# Substitutions in a minibinder against RaiA

The target is ribosome-associated translation inhibitor RaiA from the Patescibacteria group.

Target sequence: MHVDIKTKGIELTEAIRSAVEQRLAKLESELERFGTAVSLEAVVGKTTEHHNKGPFFRAELRVGLPGKFVYAEAEDEDLYVAIREAKDRARRQILDYKSKFDDQTRVTNNQSSLELLHDQETHSEEF

Starting binder: MNLTEEEAQEITNRIENTVDDVKFGEGGLSEEEKRENLEEVRATLRELERMGYLTNALRAIYKEVEELL

Predicted starting complex, target first:
């Protein structure tokens, strides 16, 4: 899976691309267990809302999961602080999504053993 | 001792990842393990501060570590 990185009002330099990729690498790896239909897009750039205070940066993360879309955003005077904050906010929503998987697994495990064996042929994941 | 930019970035990545693991429960850390990891990060941040390598990103995570401890 590739992180799709876009910029707004700044140039996508090698330094920015590398810094975003490094910060999202662990999240990207974590998402792969939810299947092949997952996606991760980052939009980073300057905001126009704080002209009087000098440069202000915004980071947006858009995460596509099976049956769920996660959107998170943050702003800060430092681009990389904004990226980390947006990542934190996205991860909290993904943890809620993961908890829902765990609850469904518990309910499934209360069903017959035959249905449990059938789950091995679906995309249900073991932790 | 002087760190290269690459070495400083690597240390920054390790600090951020360690704090993320504490915050988001990866690996099923015990409360004692969480505290030990945060104390180690704080010690590393204090050393970086002494050396003059604290960036704005590291200052932000330093405040976060102190709040979590």
């Amino acid at each position: 899976m590739h992180v799709d990185i876009k910029t707004k009002g700044i140039e996508l330099t090698e330094a920015i691309r590398s810094a975003v990729e490094q910060r999202l690498a662990k999240l990207e790896s974590e998402l792969e267990r939810f299947g092949t239909a997952v996606s991760l897009e980052a939009v980073v750039g300057k905001t126009t809302e704080h002209h009087n205070k000098g440069p202000f940066f915004r980071a947006e993360l858009r995460v596509g999961l099976p049956g769920k879309f996660v959107y998170a955003e943050a702003e800060d005077e430092d681009l990389y602080v904004a990226i980390r904050e947006a990542k934190d906010r996205a991860r909290r929503q993904i943890l809620d999504y993961k908890s829902k998987f765990d609850d469904q697994t518990r309910v499934t495990n209360n069903q017959s053993s035959l249905e449990l064996l059938h789950d091995q042929e679906t995309h249900s994941e073991e932790f | 001792m002087n760190l290269t930019e690459e070495e400083a970035q690597e240390i920054t990545n390790r600090i951020e990842n360690t704090v993320d693991d504490v915050k988001f429960g990866e690996g099923g850390l015990s409360e004692e393990e969480k505290r030990e990891n945060l104390e180690e990060v704080r010690a590393t941040l204090r050393e970086l501060e002494r050396m003059g390598y604290l960036t704005n990103a590291l200052r932000a995570i330093y405040k976060e570590v102190e709040e979590l401890l």

Every structure and outcome here comes from computational prediction, and none has been checked by experiment.

## K23R/I61K

This variant is predicted to bind far worse than the start, and cannot be placed reliably on RaiA. Originally, K23 in binder helix 1 pairs with target D88, close to R84 and R92, while I61 in helix 3 rests against target R84. A lysine at 61 may repel that arginine, though either substitution could be responsible.

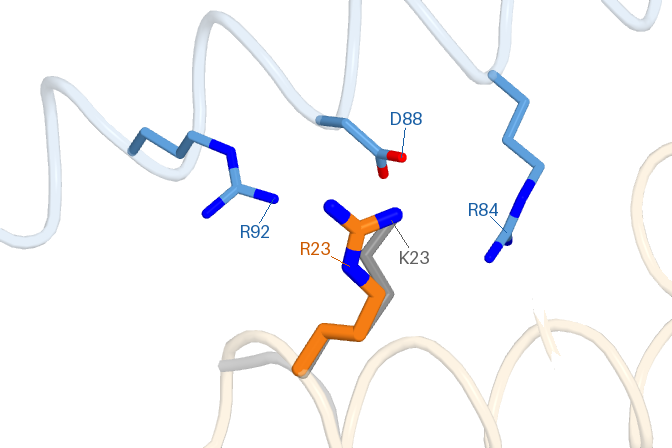
K23R overlaid on the earlier pose, with the old side chain gray, the new one orange, and target R84, D88 and R92 blue. Throughout, dashed lines are the polar contacts of just the one model drawn; the text follows the consensus of the predictions, so the two can differ.

## N17Y

Predicted affinity is lower with N17Y. Both side chains lie against target K26, but with tyrosine the binder shifts and its E16 loses a backbone hydrogen bond to target R84. The ring may be too bulky for this spot on helix 1.

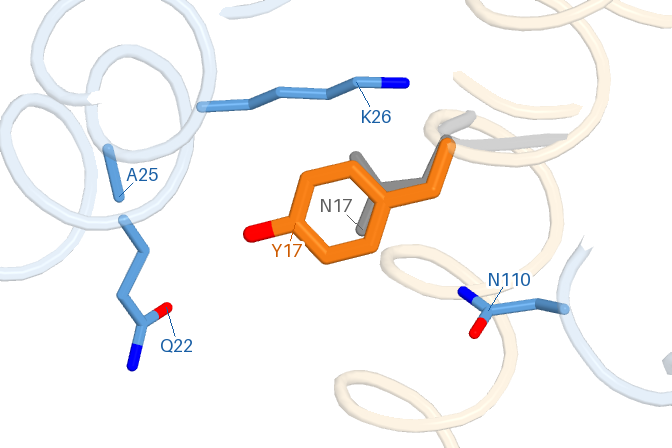
N17Y near target Q22, A25 and K26, with the old binder overlaid on the new pose.

## E26M/N56P

E26M/N56P is computed to be favorable and becomes the current lead. Binder loop residue E26 had no stable partner, whereas methionine leans on target R91. Proline keeps position 56 against target D78 and may stiffen the start of helix 3. Either could explain the gain, which comes despite a lost hydrogen bond between binder N13 and target Q22.

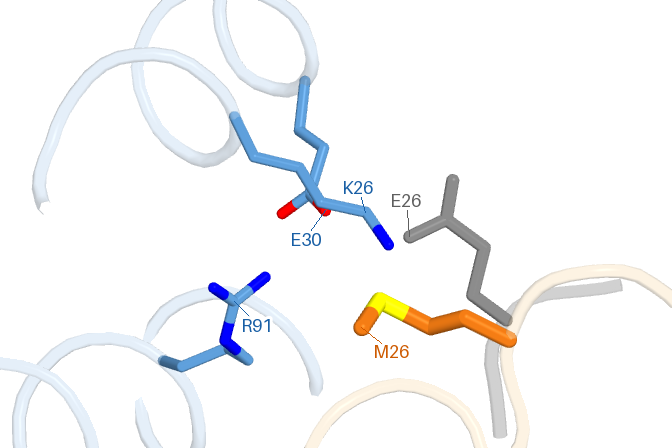
E26M with target K26, E30 and R91.

## E16Q

E16Q has far lower predicted affinity than the current lead. Glutamine still touches target R84 but gives up the salt bridges to R23 and K87. The two side chains are nearly the same size, which points to charge as the important property.

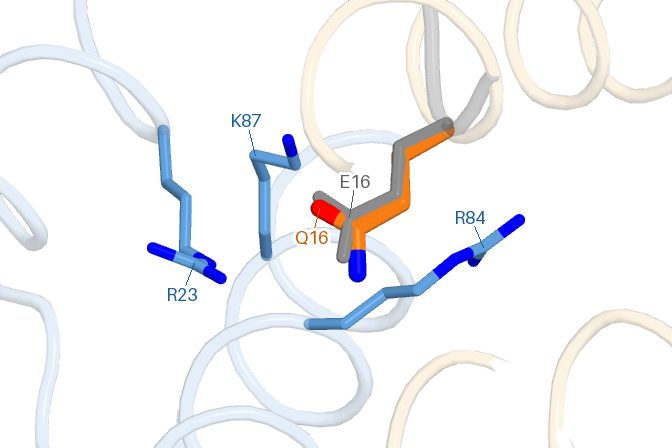
E16Q with target R23, R84 and K87.

## D21L/K23M

This pair is computed to be strongly unfavorable, leaving no dependable model of the complex. Hydrophobic side chains cannot replace the salt bridges that link binder D21 to target K26 and binder K23 to target D88, so helix 1 probably loses anchorage.

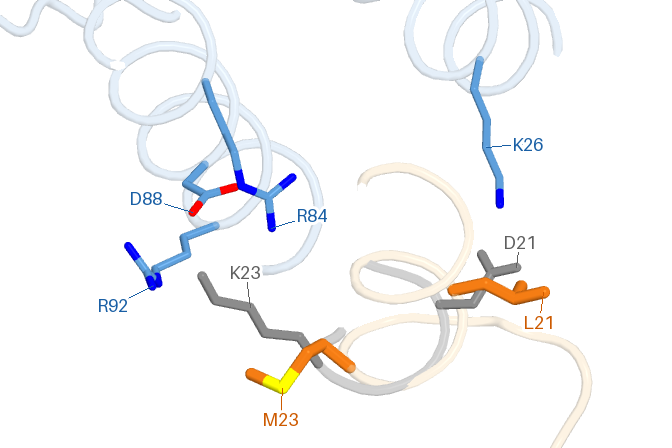
D21L/K23M overlaid on the earlier pose, beside target K26, R84, D88 and R92.

## E16N

The binder is predicted to bind worse with E16N. The shorter, neutral asparagine hydrogen bonds to target R84, which apparently does not make up for losing the salt bridges to R23 and K87.

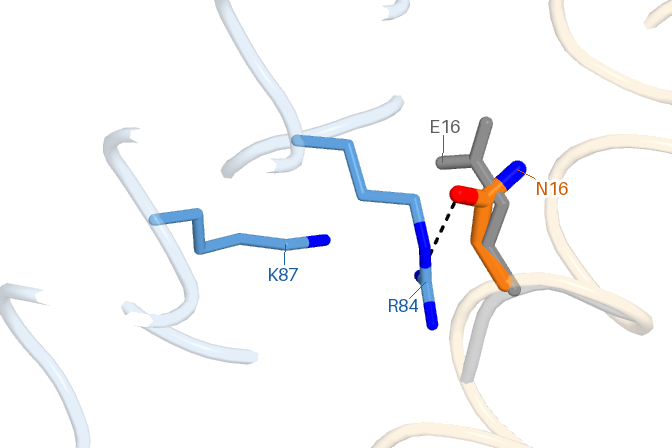
E16N near target R84 and K87, with the old binder overlaid on the new pose.

## N13G/E16R

Predicted affinity is far lower for N13G/E16R, and its placement is uncertain. Arginine brings a positive charge to where glutamate paired with target R23 and K87, inviting repulsion. Glycine removes the side chain that touched target Q22 and may also loosen helix 1.

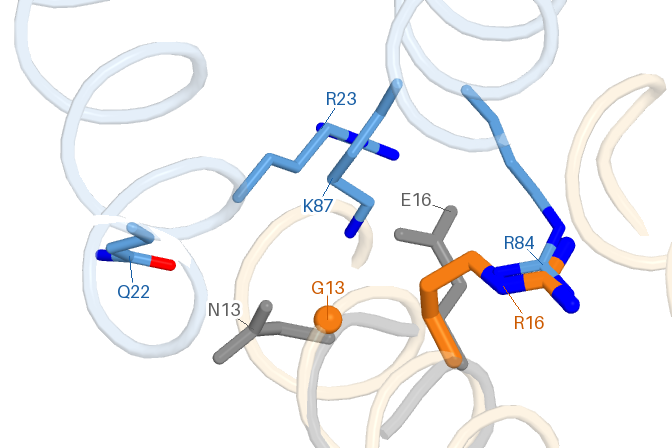
N13G/E16R overlaid on the earlier pose, beside target Q22, R23, R84 and K87.

## A57N

A57N is computed to be unfavorable. The helix 3 alanine only grazes target R23, D78, Y80 and V81, while asparagine settles against Y80. Partly burying an amide without a hydrogen bond partner may cost more than that contact returns. Binder Q9 also loses touch with target A19.

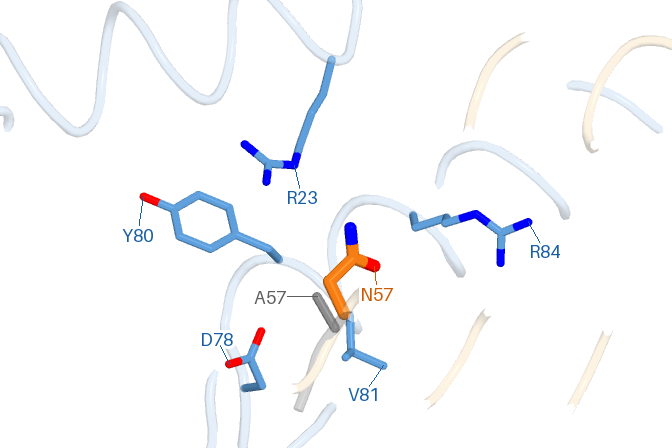
A57N among target R23, D78, Y80, V81 and R84.

## E10H/V19Y

This variant is predicted to bind much worse. Before and after, these helix 1 positions merely brush the target, 10 at Q22 and 19 at R84, so their own contacts do not explain the result. Elsewhere, binder E16 and M26 lose their packing against target R84 and R91, respectively.

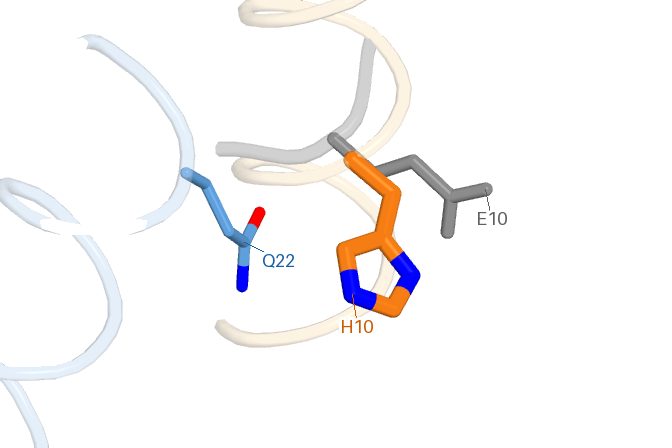
E10H beside target Q22.

## N13S/D20N

N13S/D20N comes out strongly unfavorable in the computation, with no trustworthy bound structure. Binder D20, on helix 1, forms salt bridges with target R84, K87 and R91. Neutralizing it is the likely cause, although shortening binder N13 beside target Q22 may contribute.

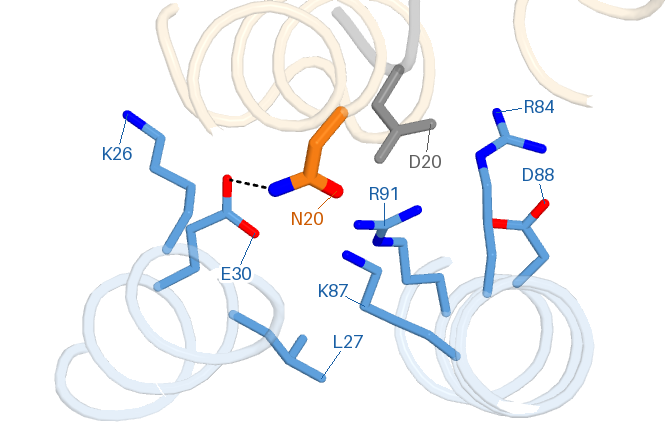
D20N with target residues including R84, K87, D88 and R91.

## E5D/F24L

With E5D/F24L, predicted affinity is much lower. Binder F24 lies across target D88, R91, R92 and L95, and the smaller leucine no longer reaches D88. Nearby salt bridges rearrange: binder D20 loses target K87 and R91, binder K23 loses D88, and binder D21 picks up R91. Position 5 gives up only a glancing contact with target A15, making the missing ring the likelier cause.

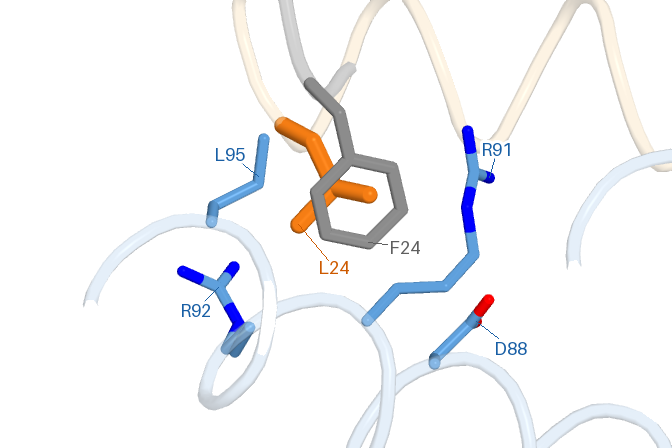
F24L against target D88, R91, R92 and L95.

## A57E

Predicted affinity is higher with A57E, which joins the current lead. Glutamate reaches target Y80, as asparagine did, and also forms a salt bridge with R23, which may explain their different outcomes. Binder E16 trades its bridge to target R23 for one to R84, and binder M26 moves from target R91 to E30.

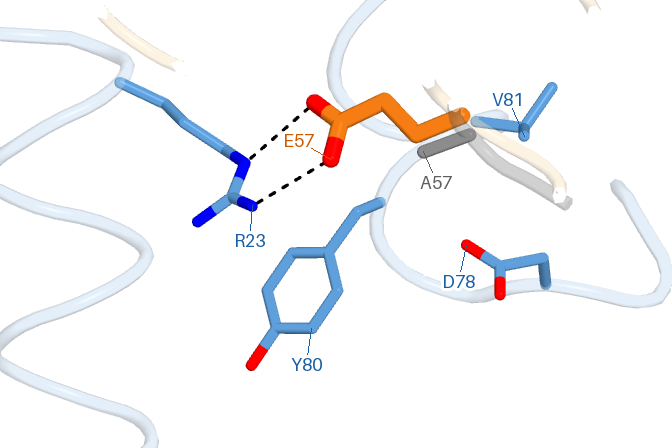
A57E among target R23, D78, Y80 and V81.

## D21E/I61W

D21E/I61W is predicted to bind far worse, and finds no reliable orientation. Glutamate keeps the charge that pairs with target K26 but adds length, while tryptophan may crowd target R84 where isoleucine fitted. Their effects cannot be separated here.

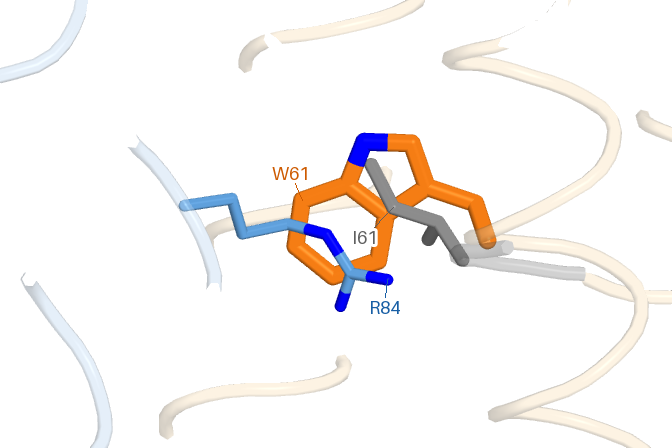
I61W beside target R84.

## D20L/P56V

The computed effect of D20L/P56V is strongly unfavorable, with the binding geometry unresolved. Leucine cannot form the aspartate's salt bridges to target R84, K87 and R91. That probably matters more than replacing the proline next to target D78.

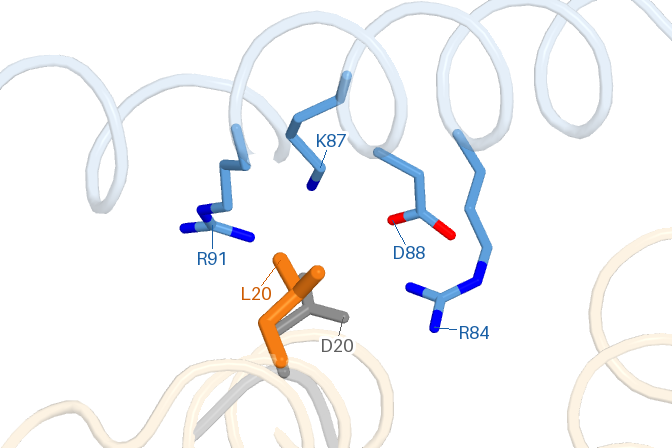
D20L overlaid on the earlier pose, beside target R84, K87, D88 and R91.

## E16V/D20A

Far lower predicted affinity follows from E16V/D20A, and no convincing complex emerges. Both binder carboxylates facing target R84 and K87 disappear, presumably leaving this basic patch short of countercharge.

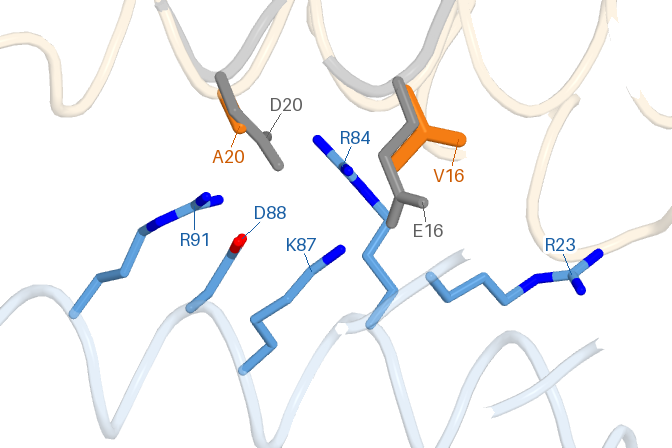
E16V/D20A overlaid on the earlier pose, beside target R23, R84, K87 and R91.

## D20L/M26I

This combination is predicted to bind much worse, with no well-defined placement. Branched isoleucine may not reach target E30 as methionine does, but the lost charge at binder position 20 is the stronger suspect, given the other variants that remove it.

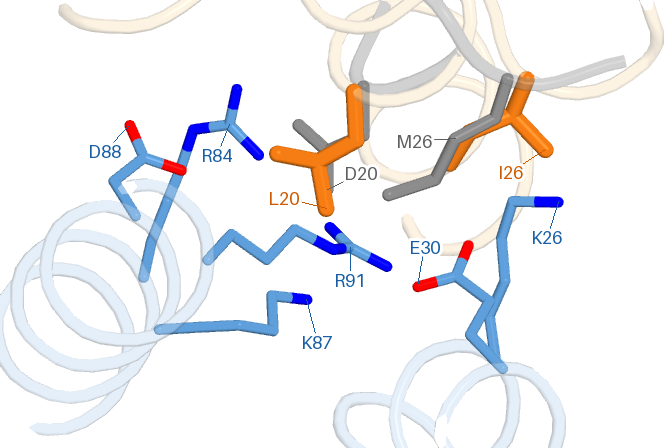
D20L/M26I overlaid on the earlier pose, near target E30, R84, K87 and R91.

## P56Y/I61Y

P56Y/I61Y is computed to be highly unfavorable. The tyrosines preserve helix 3's contacts with target D78 and R84, and Y56 adds V81. Yet binder Q9 loses its contact with target A19 and its hydrogen bond to Q22, suggesting that bulk on one helix disturbs the seating of another.

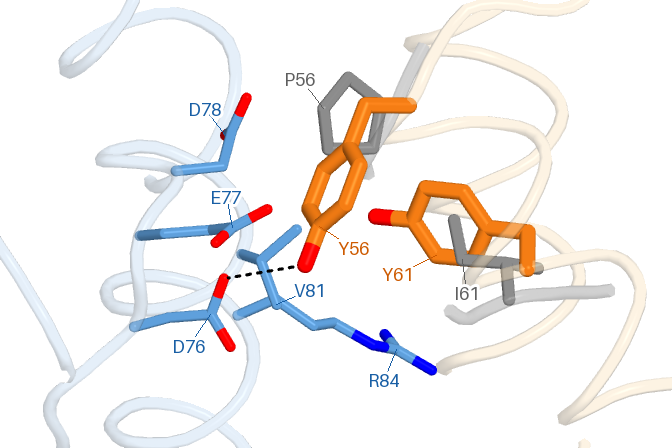
P56Y/I61Y with target D76, E77, D78, V81 and R84.

## D21Q/I61Q

Predicted affinity is far lower for D21Q/I61Q, whose bound arrangement is uncertain. One glutamine removes the charge that paired with target K26, and the other puts a polar group where isoleucine met target R84. Either loss could matter.

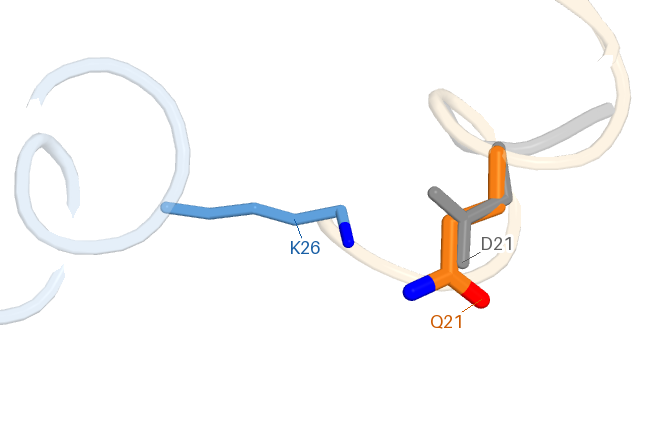
D21Q overlaid on the earlier pose, beside target K26.

## E39I/E57L

E39I/E57L is predicted to bind better and becomes the current lead. Leucine gives up the salt bridge at 57 but nestles against target R23, Y80 and R84, whose ring and long carbon chains suit a hydrophobic neighbor. Binder E16 regains its bridge to target R23, and binder N13 hydrogen bonds to Q22 and R23. Position 39, on helix 2, has no stable target contact either way, so L57 is the likelier contributor, though it is not tested alone.

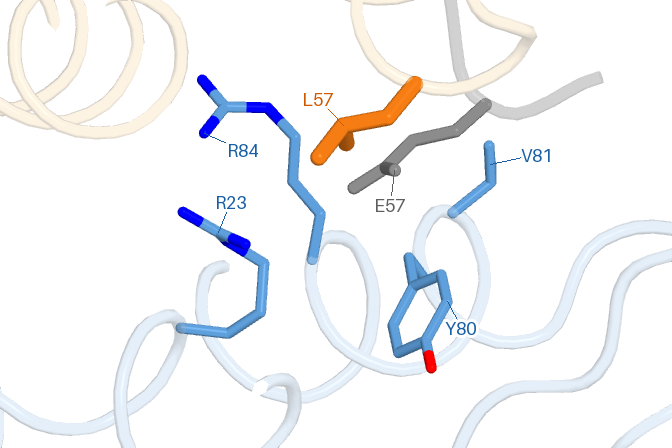
E57L among target R23, Y80, V81 and R84.

## E26M/E39I/N56P/A57L

The best design overall carries these substitutions and is predicted to bind far better than the start, with a confidently modelled interface.

Final binder: MNLTEEEAQEITNRIENTVDDVKFGMGGLSEEEKRENLIEVRATLRELERMGYLTPLLRAIYKEVEELL

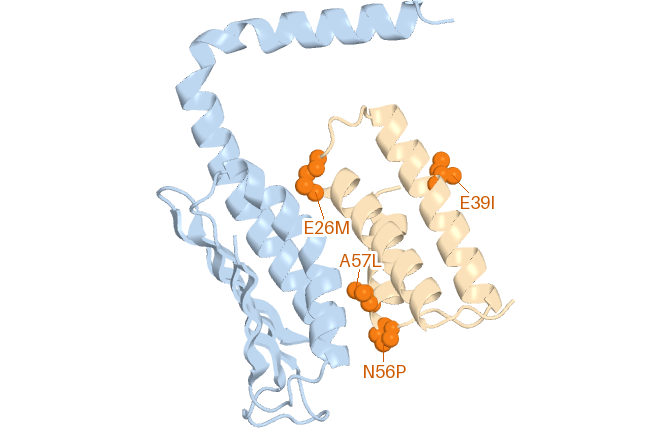
The final complex, with RaiA pale blue, the binder pale orange, and side chains changed from the start as orange spheres.

## What RaiA wants from a binder

The predictions favor an acidic face on helix 1. Binder E16 pairs with target R23, R84 and K87, binder D20 with R84, K87 and R91, and binder D21 with K26. The evidence is cleanest for E16, since D20 and D21 change only alongside other residues. Binder E64 adds a salt bridge to target R84, and binder K23 one to D88.

Around these charges, the predictions favor well-fitted nonpolar side chains: phenylalanine at 24 against target R91 and L95, methionine at 26, proline at 56, leucine at 57 against target Y80, and isoleucine at 61 against target R84. They disfavor neutralizing or reversing the central acids, tyrosine at 17 and asparagine at 57. Every variant with a charged, polar or aromatic residue at 61 also has much lower predicted affinity, although each carries a second substitution.